# An antibody Fv against a plant proteasome subunit, mutation by mutation

The target is 26S proteasome non-ATPase regulatory subunit 8-like protein A from flowering plants (Mesangiospermae), possibly a single domain of it: MDPKLTEVSQLFQRFKTAFLRSDFDTCTTFLSQLKVSLTQFRSLPPLFEDTPNAIRELNLARDIYEHAVVLSVKTEDQDAFERDFFQLKPYYTDAG

The starting antibody Fv: VH: QVQLQESGAGLVKPSETLSLTCGVAGGSISGYFSSWIRQPPGKGLEWIGEIKNRDNTNYNPSLKSRVTISVDTSKSQFSLKLSSVTAADTAVYYCARERDDPLRGLIFAYWGQGTLVTVSS VL: DIQMTQSPSILSASVGDRVTITCRASQSIGIDLAWYQQKPGKAPTLVIYDASTLQSGVPSRFSGTESGTEFTLTISSLQPDDFATYYCQQYGGNPLTFGQGTKLEIK

This is the structural model for those sequences.
């Protein structure tokens, strides 16, 4: 029910729709917006703060970065792959 | 002001290929999805498929084996070919283009006037 | 395929009436729904997108709402120009699909 979480979830749905259509230019634009919006959540790496929605925020952010990594493979963008994989790793090693 | 106009033969024999062209004026087709949509007489609308560029084409699975959509940005045109037609393919065929804001998904803001294609022996 | 089911199929109403047309998606599509108006012999025209946002130039008597997988188009005070067939269209999944239509007729 958090408005910020709802907003990010809706934007991610639009990203996923574009991804299904293989519209990777639109995906890249949405991903940029998503990354900015994720900075609102203090539960995410590196802060890992206890928030009322921490689990949902962490799960959503992990999903977003997993798609970002796949997008970088689809677009053959090695630099994006390395950056997005680096951002994804804490969700497997540190977030528990 | 984006304007779309369908052109092509209005009568096609069974088993032959239906071929239509949509001309786009007053705006760009580059960077946007453009679609073909059909409406059998007295019935509802069916999405046929879409194209943004040569590498980004999506077809309705029910028609995929018979449909080719192509785009020619130098002529500001996109086209439909539907092979092996039957009487069931008789419909008004519309071309359409999405809103100028492509980040909102495929929402058909611009439509051609429509052209009736009759499949008859 | 996501099926869009419209109701009613035919709606008879008078000028000045408040009318509501319903569209239900067979699965979640978020707010990825548009409404179109089509008059006989004419192409459809976009009325509402993103479930509730009016297209530019559409009169404010038109409105849209969403609750789960149910979407409504409401005309608050029916005008003569509003008698037409209305279609919903989802863009939350492939293939893109339309409802079967609702014909709004003069009573």
């Amino acid at each position: 029910m958090d408005p910020k979480l709802t907003e990010v979830s809706q934007l991610f749905q639009r990203f996923k729709t574009a991804f299904l259509r293989s519209d990777f230019d639109t995906c890249t634009t949405f991903l940029s917006q998503l990354k900015v919006s994720l900075t609102q959540f203090r539960s995410l790496p590196p802060l890992f703060e206890d928030t009322p929605n921490a689990i949902r925020e962490l799960n959503l952010a992990r999903d977003i970065y997993e798609h970002a990594v796949v997008l970088s493979v689809k677009t053959e963008d090695q630099d994006a792959f390395e950056r997005d994989f680096f951002q994804l790793k804490p969700y497997y090693t540190d977030a528990g | 002001q984006v304007q779309l106009q369908e052109s092509g033969a209005g009568l096609v024999k069974p088993s032959e290929t239906l071929s239509l062209t949509c001309g786009v004026a007053g705006g760009s087709i580059s960077g946007y999805f453009s679609s073909w949509i059909r409406q059998p007489p007295g019935k509802g609308l069916e999405w046929i498929g879409e194209i943004k560029n040569r590498d980004n084409t999506n077809y309705n699975p029910s028609l995929k084996s018979r449909v080719t959509i192509s785009v020619d940005t130098s002529k500001s045109q996109f086209s439909l070919k539907l092979s092996s037609v039957t009487a069931a393919d008789t419909a008004v065929y519309y071309c359409a283009r999405e809103r100028d804001d492509p980040l909102r998904g495929l929402i058909f803001a611009y439509w051609g006037q429509g052209t009736l294609v009759t499949v008859s022996s | 395929d996501i099926q869009m089911t419209q109701s009613p199929s035919i709606l008879s109403a008078s000028v000045g009436d408040r009318v509501t047309i319903t569209c239900r998606a067979s699965q979640s599509i978020g707010i990825d729904l548009a409404w179109y108006q089509q008059k006989p012999g004419k192409a459809p025209t976009l009325v509402i997108y993103d479930a509730s946002t009016l297209q530019s130039g559409v009169p404010s008597r038109f409105s849209g709402t969403e609750s789960g997988t149910e979407f409504t188009l409401t005309i608050s005070s029916l005008q003569p120009d509003d008698f037409a067939t209305y279609y919903c269209q989802q863009y939350g999944g492939n293939p893109l699909t339309f409802g079967q239509g609702t014909k709004l007729e003069i009573k």

The site is a largely helical stretch of the target, from S9 to Q33, with a loop at S22 and D23. Target residues carry no prefix, while H: and L: mark the antibody's heavy and light chains, each numbered sequentially. At the start, H:E50 forms a salt bridge with R21, H:K52 with D23, and L:D50 with R14.

All structures and changes in binding described here are computed predictions that no measurement has confirmed. Each candidate is built on and compared with the baseline, the best design so far.

## Heavy-chain packing around R21

When H:L106→P is introduced into the starting design, predicted binding is essentially unchanged. Leucine at this CDR-H3 position rests against R21, and so does proline, which suggests that the contact does not need leucine's full reach. The baseline stays as it is.

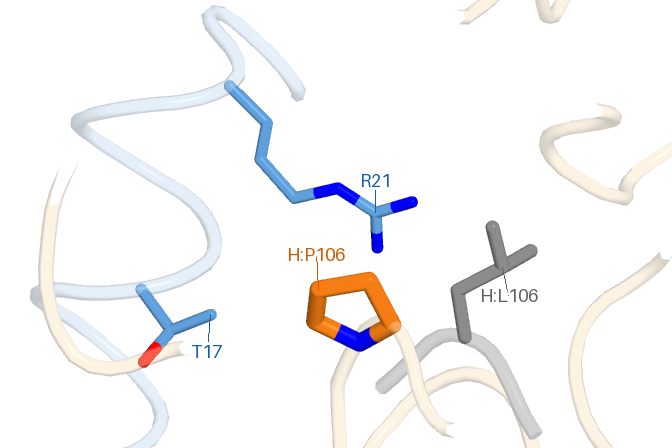
H:L106→P beside T17 and R21, with the old side chain in gray, the new one in orange and target residues in blue. The close-ups each come from a single predicted structure, whose polar contacts are dashed; a bond that most other predictions lack is treated as absent in the text.

For H:F33→I, the verdict is a weaker predicted binder. The CDR-H1 phenylalanine lies against R21 and D23, whereas the isoleucine variant cannot be placed reliably on the target. Both residues are hydrophobic, so shape probably matters: a flat ring offers arginine a broad face that a branched chain lacks. H:F33 stays.

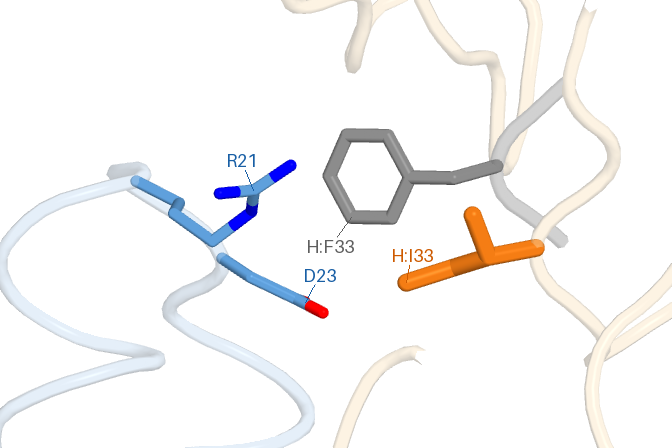
H:F33→I with target residues R21 and D23.

## Around the two arginines, R14 and R21

Modelled with the target, L:D50→I/L:Y91→E seems no different as a binder. In CDR-L2, the salt bridge to R14 gives way to a glancing contact, while position L:91 only grazes T17 with either side chain. That bridge may be dispensable, although the two mutations could offset each other. Neither is kept.

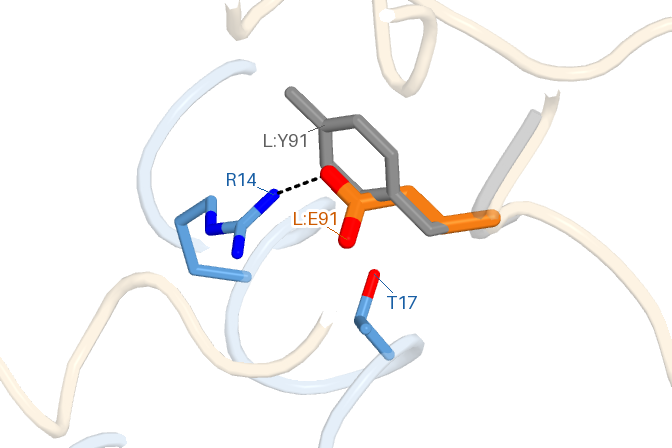
L:Y91→E near R14 and T17, with the old binder laid onto the new pose.

The candidate bearing L:I31→Q/L:D50→Y is predicted to underperform the baseline and is dropped. It replaces an isoleucine that brushes R14 and the aspartate that pairs with it. No dependable pose emerges, so contacts cannot show which mutation is responsible.

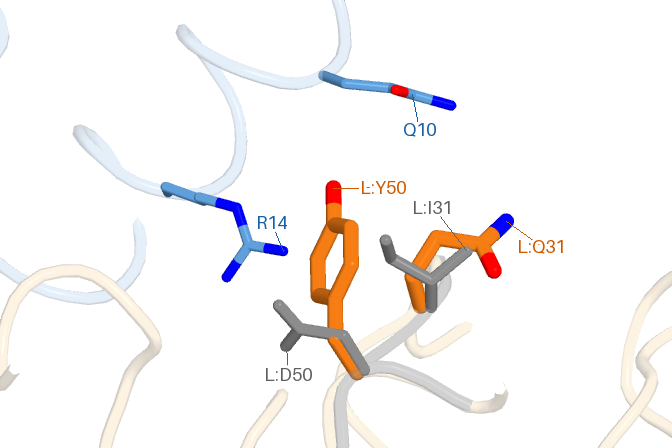
L:I31→Q/L:D50→Y near Q10 and R14, with the variant laid onto the earlier design's pose.

With H:L106→K/L:G92→Y, predicted binding moves downward, and the baseline holds. Beforehand, the leucine sits against R21 and the glycine just reaches T17; afterwards, the placement is uncertain. Lysine might be repelled by R21, or tyrosine might not fit where there was no side chain.

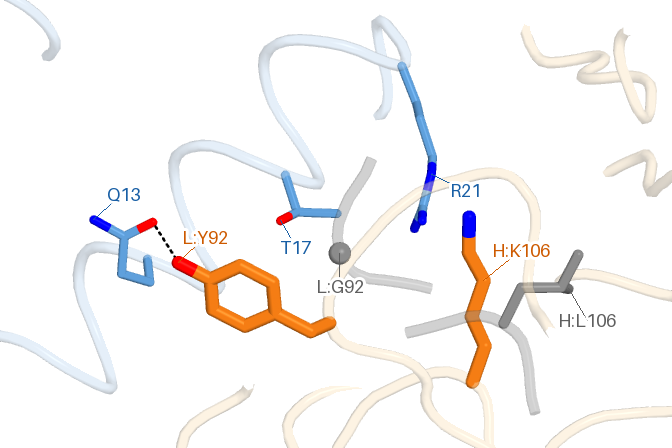
H:L106→K/L:G92→Y with Q13, T17 and R21.

Introducing L:I31→W/L:D50→Q weakens predicted binding, so the pair is set aside. A bulky ring replaces the isoleucine at the edge of R14, and a neutral amide replaces that arginine's charged partner. Crowding and lost attraction are both plausible, but there is no reliable pose to distinguish them.

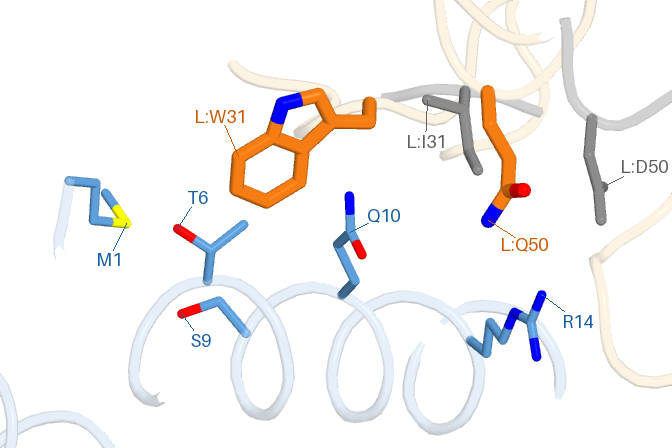
L:I31→W/L:D50→Q with target residues including S9, Q10 and R14.

The verdict on H:E50→R/L:D50→I is a severely impaired binder in the prediction, and it is rejected. Both acids form salt bridges in the baseline, to R21 and R14 respectively, and the variant has no convincing pose. Because L:D50→I is tolerated in another pairing, suspicion falls on H:E50→R, which puts a positive charge where R21 had a negative partner.

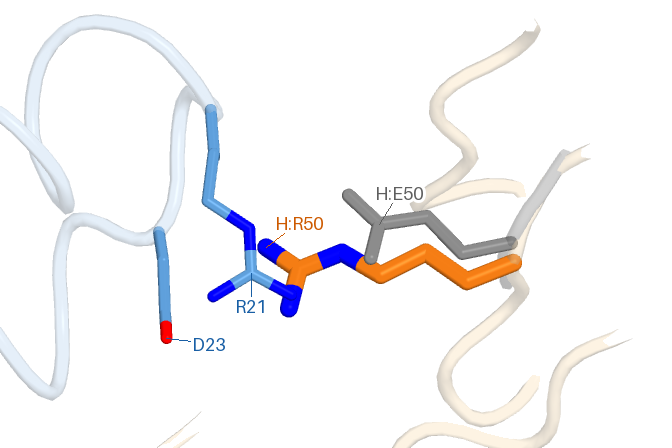
H:E50→R near R21 and D23, with the variant laid onto the earlier design's pose.

## CDR-L3 and CDR-H3 along the helix

In the modelled complex, L:N94→L appears to be a stronger binder. Asparagine hardly reaches the target's L20, whereas leucine packs against both L20 and R21, and the nearby L:G92 backbone gains a hydrogen bond to Q13. A nonpolar side chain likely suits the patch formed by L20 and the hydrocarbon stem of R21. This candidate becomes the baseline.

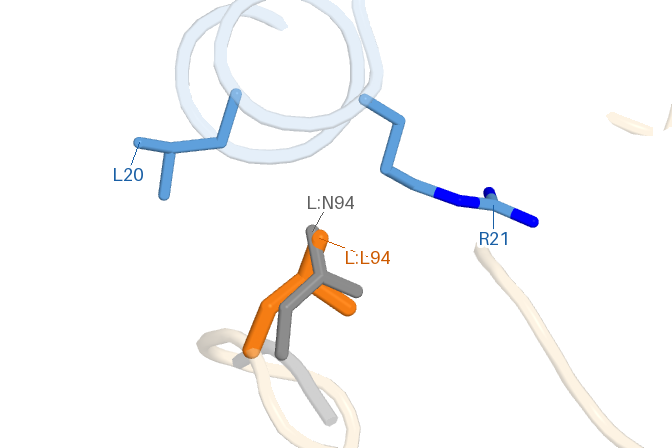
L:N94→L with target residues L20 and R21.

The binder carrying H:R104→E/H:L106→G is predicted to outperform that baseline. H:R104 grazes the like-charged R14, while the glutamate makes no lasting target contact, so any benefit from it may be relief of repulsion. Glycine gives up most of leucine's contact with R21, and H:N56 gains a hydrogen bond to the R21 backbone. The two contributions cannot be separated, and both mutations are carried forward.

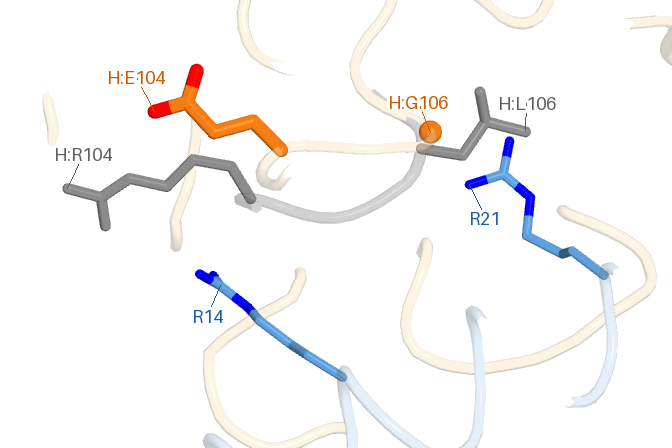
H:R104→E/H:L106→G with R14 and R21.

## The light chain opposite S9 to R14

For L:G30→L/L:D50→Q, the predicted direction is upward. Glycine in CDR-L1 only skims Q10 and Q13, but leucine settles against both and reaches S9. Glutamine, meanwhile, trades the R14 salt bridge for a slight touch. The added packing plausibly outweighs that loss, since even polar side chains offer carbon surface to cover. Both mutations enter the baseline.

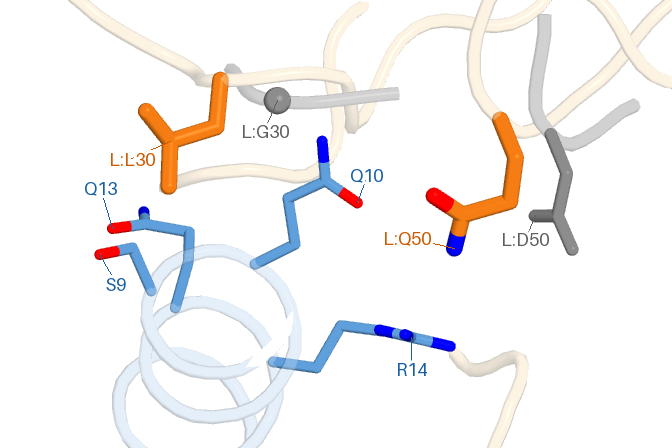
L:G30→L/L:D50→Q with S9, Q10, Q13 and R14.

## The heavy-chain loops and their neighbours

When H:L103→D is introduced, predicted binding is greatly weakened. In the current baseline, this leucine packs against T29 and F30. Aspartate keeps contact with F30 and gains a backbone hydrogen bond to R14, but loses T29. Stripping water from a charge beside an aromatic ring probably costs more than the new bond repays. Leucine is retained.

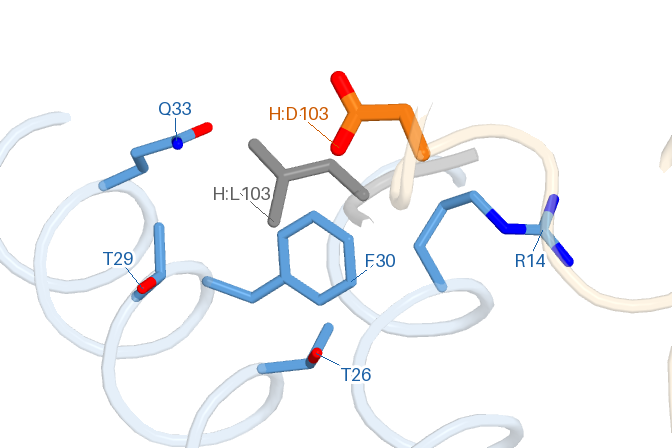
H:L103→D with R14, T26, T29, F30 and Q33.

H:F33→P/H:K52→S is judged a much poorer predicted binder and is discarded. It removes both the ring lying against R21 and D23 and the salt bridge to D23, and no trustworthy pose results. Losing two neighbouring supports is a likely cause, though proline could also distort CDR-H1.

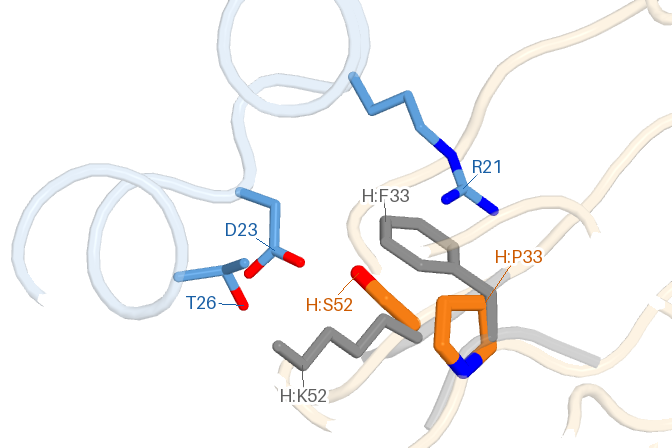
H:F33→P/H:K52→S near R21, D23 and T26, with the variant laid onto the earlier design's pose.

As modelled, H:P102→T/L:D32→Y looks like a far weaker binder, so the baseline stands. The proline lightly touches T26, and the aspartate skims Q13, R14 and T17. Such faint contacts do not explain the large drop, and the variant's pose is unresolved. Proline may hold CDR-H3 in shape, or tyrosine may crowd the helix.

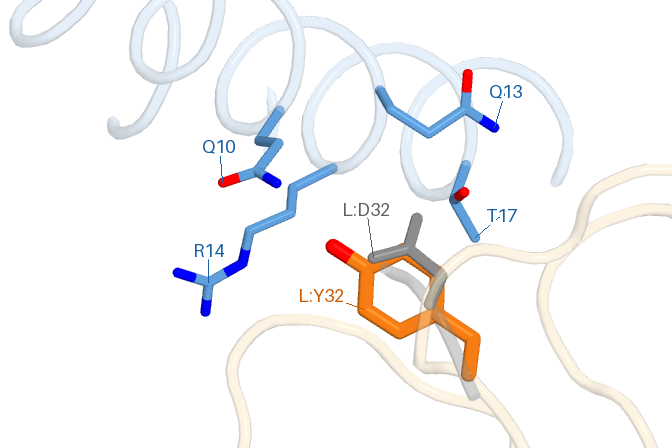
L:D32→Y with Q10, Q13, R14 and T17.

The candidate bearing H:F33→N/H:G106→L is predicted to fall far below the baseline and is dropped. Asparagine exchanges the ring's packing for hydrogen bonds to R21 and D23, while leucine restores close contact with R21. Elsewhere, the salt bridge from H:E98 to R21 disappears, as does the packing of L:L30 against S9 and L:I31 against Q10. Either mutation could be responsible, and the new contacts apparently fail to cover the losses.

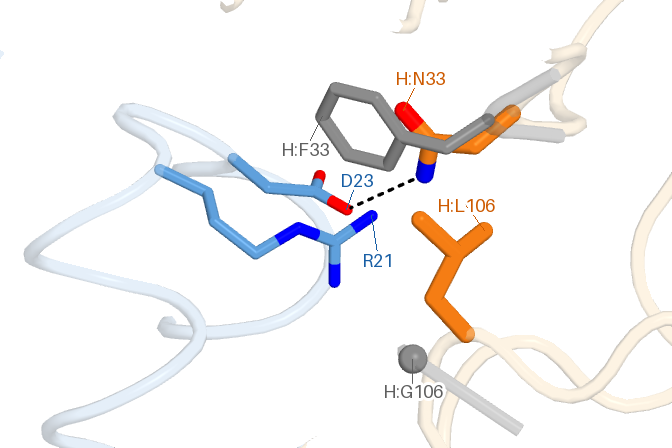
H:F33→N/H:G106→L with R21 and D23.

## Across the helix face, from S9 to R21

With L:Y91→A/L:G93→N, predicted binding goes down, and neither mutation is kept. Both CDR-L3 positions remain peripheral: L:91 brushes R14 as well as T17, and L:93 leaves T17 but still grazes L20. The H:G105 backbone and L:D32 gain contacts with R14, but H:L103 loses T29, L:L30 loses S9 and L:L94 loses L20. This pattern suggests a shift in seating that loosens all three leucines.

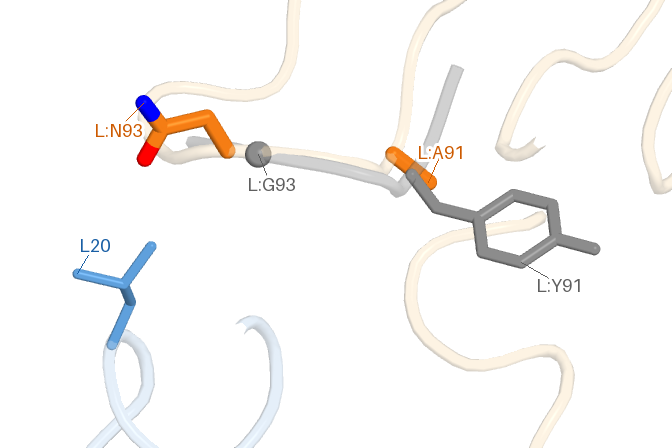
L:Y91→A/L:G93→N with target residue L20.

When H:G106→W/L:I31→H is introduced, predicted binding weakens, so the baseline remains. Tryptophan presses against T17 and R21 where glycine scarcely meets the target, but histidine fails to keep isoleucine's contact with Q10. H:L103 swaps T29 for R14, L:D32 gains a hydrogen bond to Q13, and L:L30 loses S9 and Q10. The local gains seem to be outweighed by lost packing, mostly in CDR-L1.

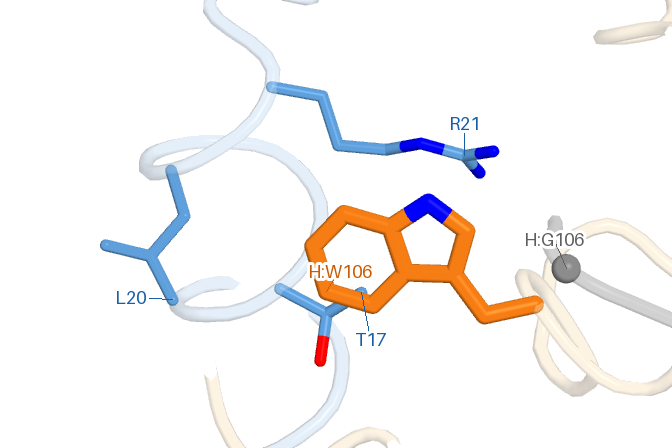
H:G106→W with T17, L20 and R21.

For L:L30→F, the predicted verdict is a greatly impaired binder, and leucine stays. Phenylalanine still covers Q10 and Q13 but misses S9, and neighbouring L:I31 comes away from Q10. The rigid ring probably fits this surface less well, although these modest contact changes only partly explain so large a drop.

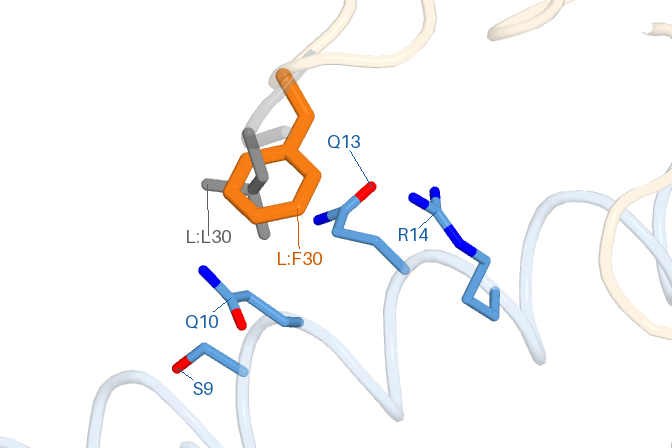
L:L30→F with S9, Q10, Q13 and R14.

## The whole interface

The best design overall carries H:R104→E/H:L106→G/L:G30→L/L:D50→Q/L:N94→L. It is predicted to bind far better than the start, with moderate confidence in the modelled interface.

Its sequence: VH: QVQLQESGAGLVKPSETLSLTCGVAGGSISGYFSSWIRQPPGKGLEWIGEIKNRDNTNYNPSLKSRVTISVDTSKSQFSLKLSSVTAADTAVYYCARERDDPLEGGIFAYWGQGTLVTVSS VL: DIQMTQSPSILSASVGDRVTITCRASQSILIDLAWYQQKPGKAPTLVIYQASTLQSGVPSRFSGTESGTEFTLTISSLQPDDFATYYCQQYGGLPLTFGQGTKLEIK

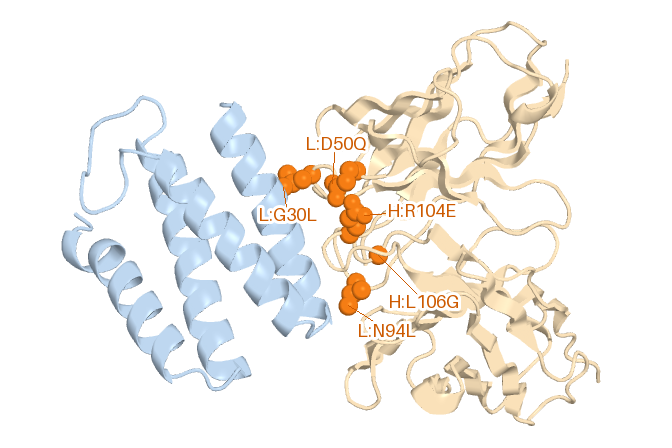
The final complex, with the target in pale blue, the binder in pale orange and side chains that differ from the start as orange spheres.

The predictions favor a binder organized around R21 and D23. An aromatic ring at H:33 lies against both, acids at H:50 and H:98 pair with R21, lysine at H:52 pairs with D23, and H:N56 hydrogen-bonds to the backbone of R21 and S22.

Around that centre, they favor medium-sized aliphatic side chains: leucine at H:103 against T29 and F30, at L:94 against L20 and R21, and at L:30 against S9, Q10 and Q13, with L:I31 alongside. The L:G92 backbone adds hydrogen bonds to Q13 and T17. Glutamate at H:104 and glycine at H:106 are favored as a pair, while a salt bridge from L:50 to R14 appears optional.

Single mutations argue against isoleucine at H:33, aspartate at H:103 and phenylalanine at L:30. Less directly, the paired candidates suggest avoiding positive charge beside R21 and bulky rings at L:31, L:32, L:92 or H:106.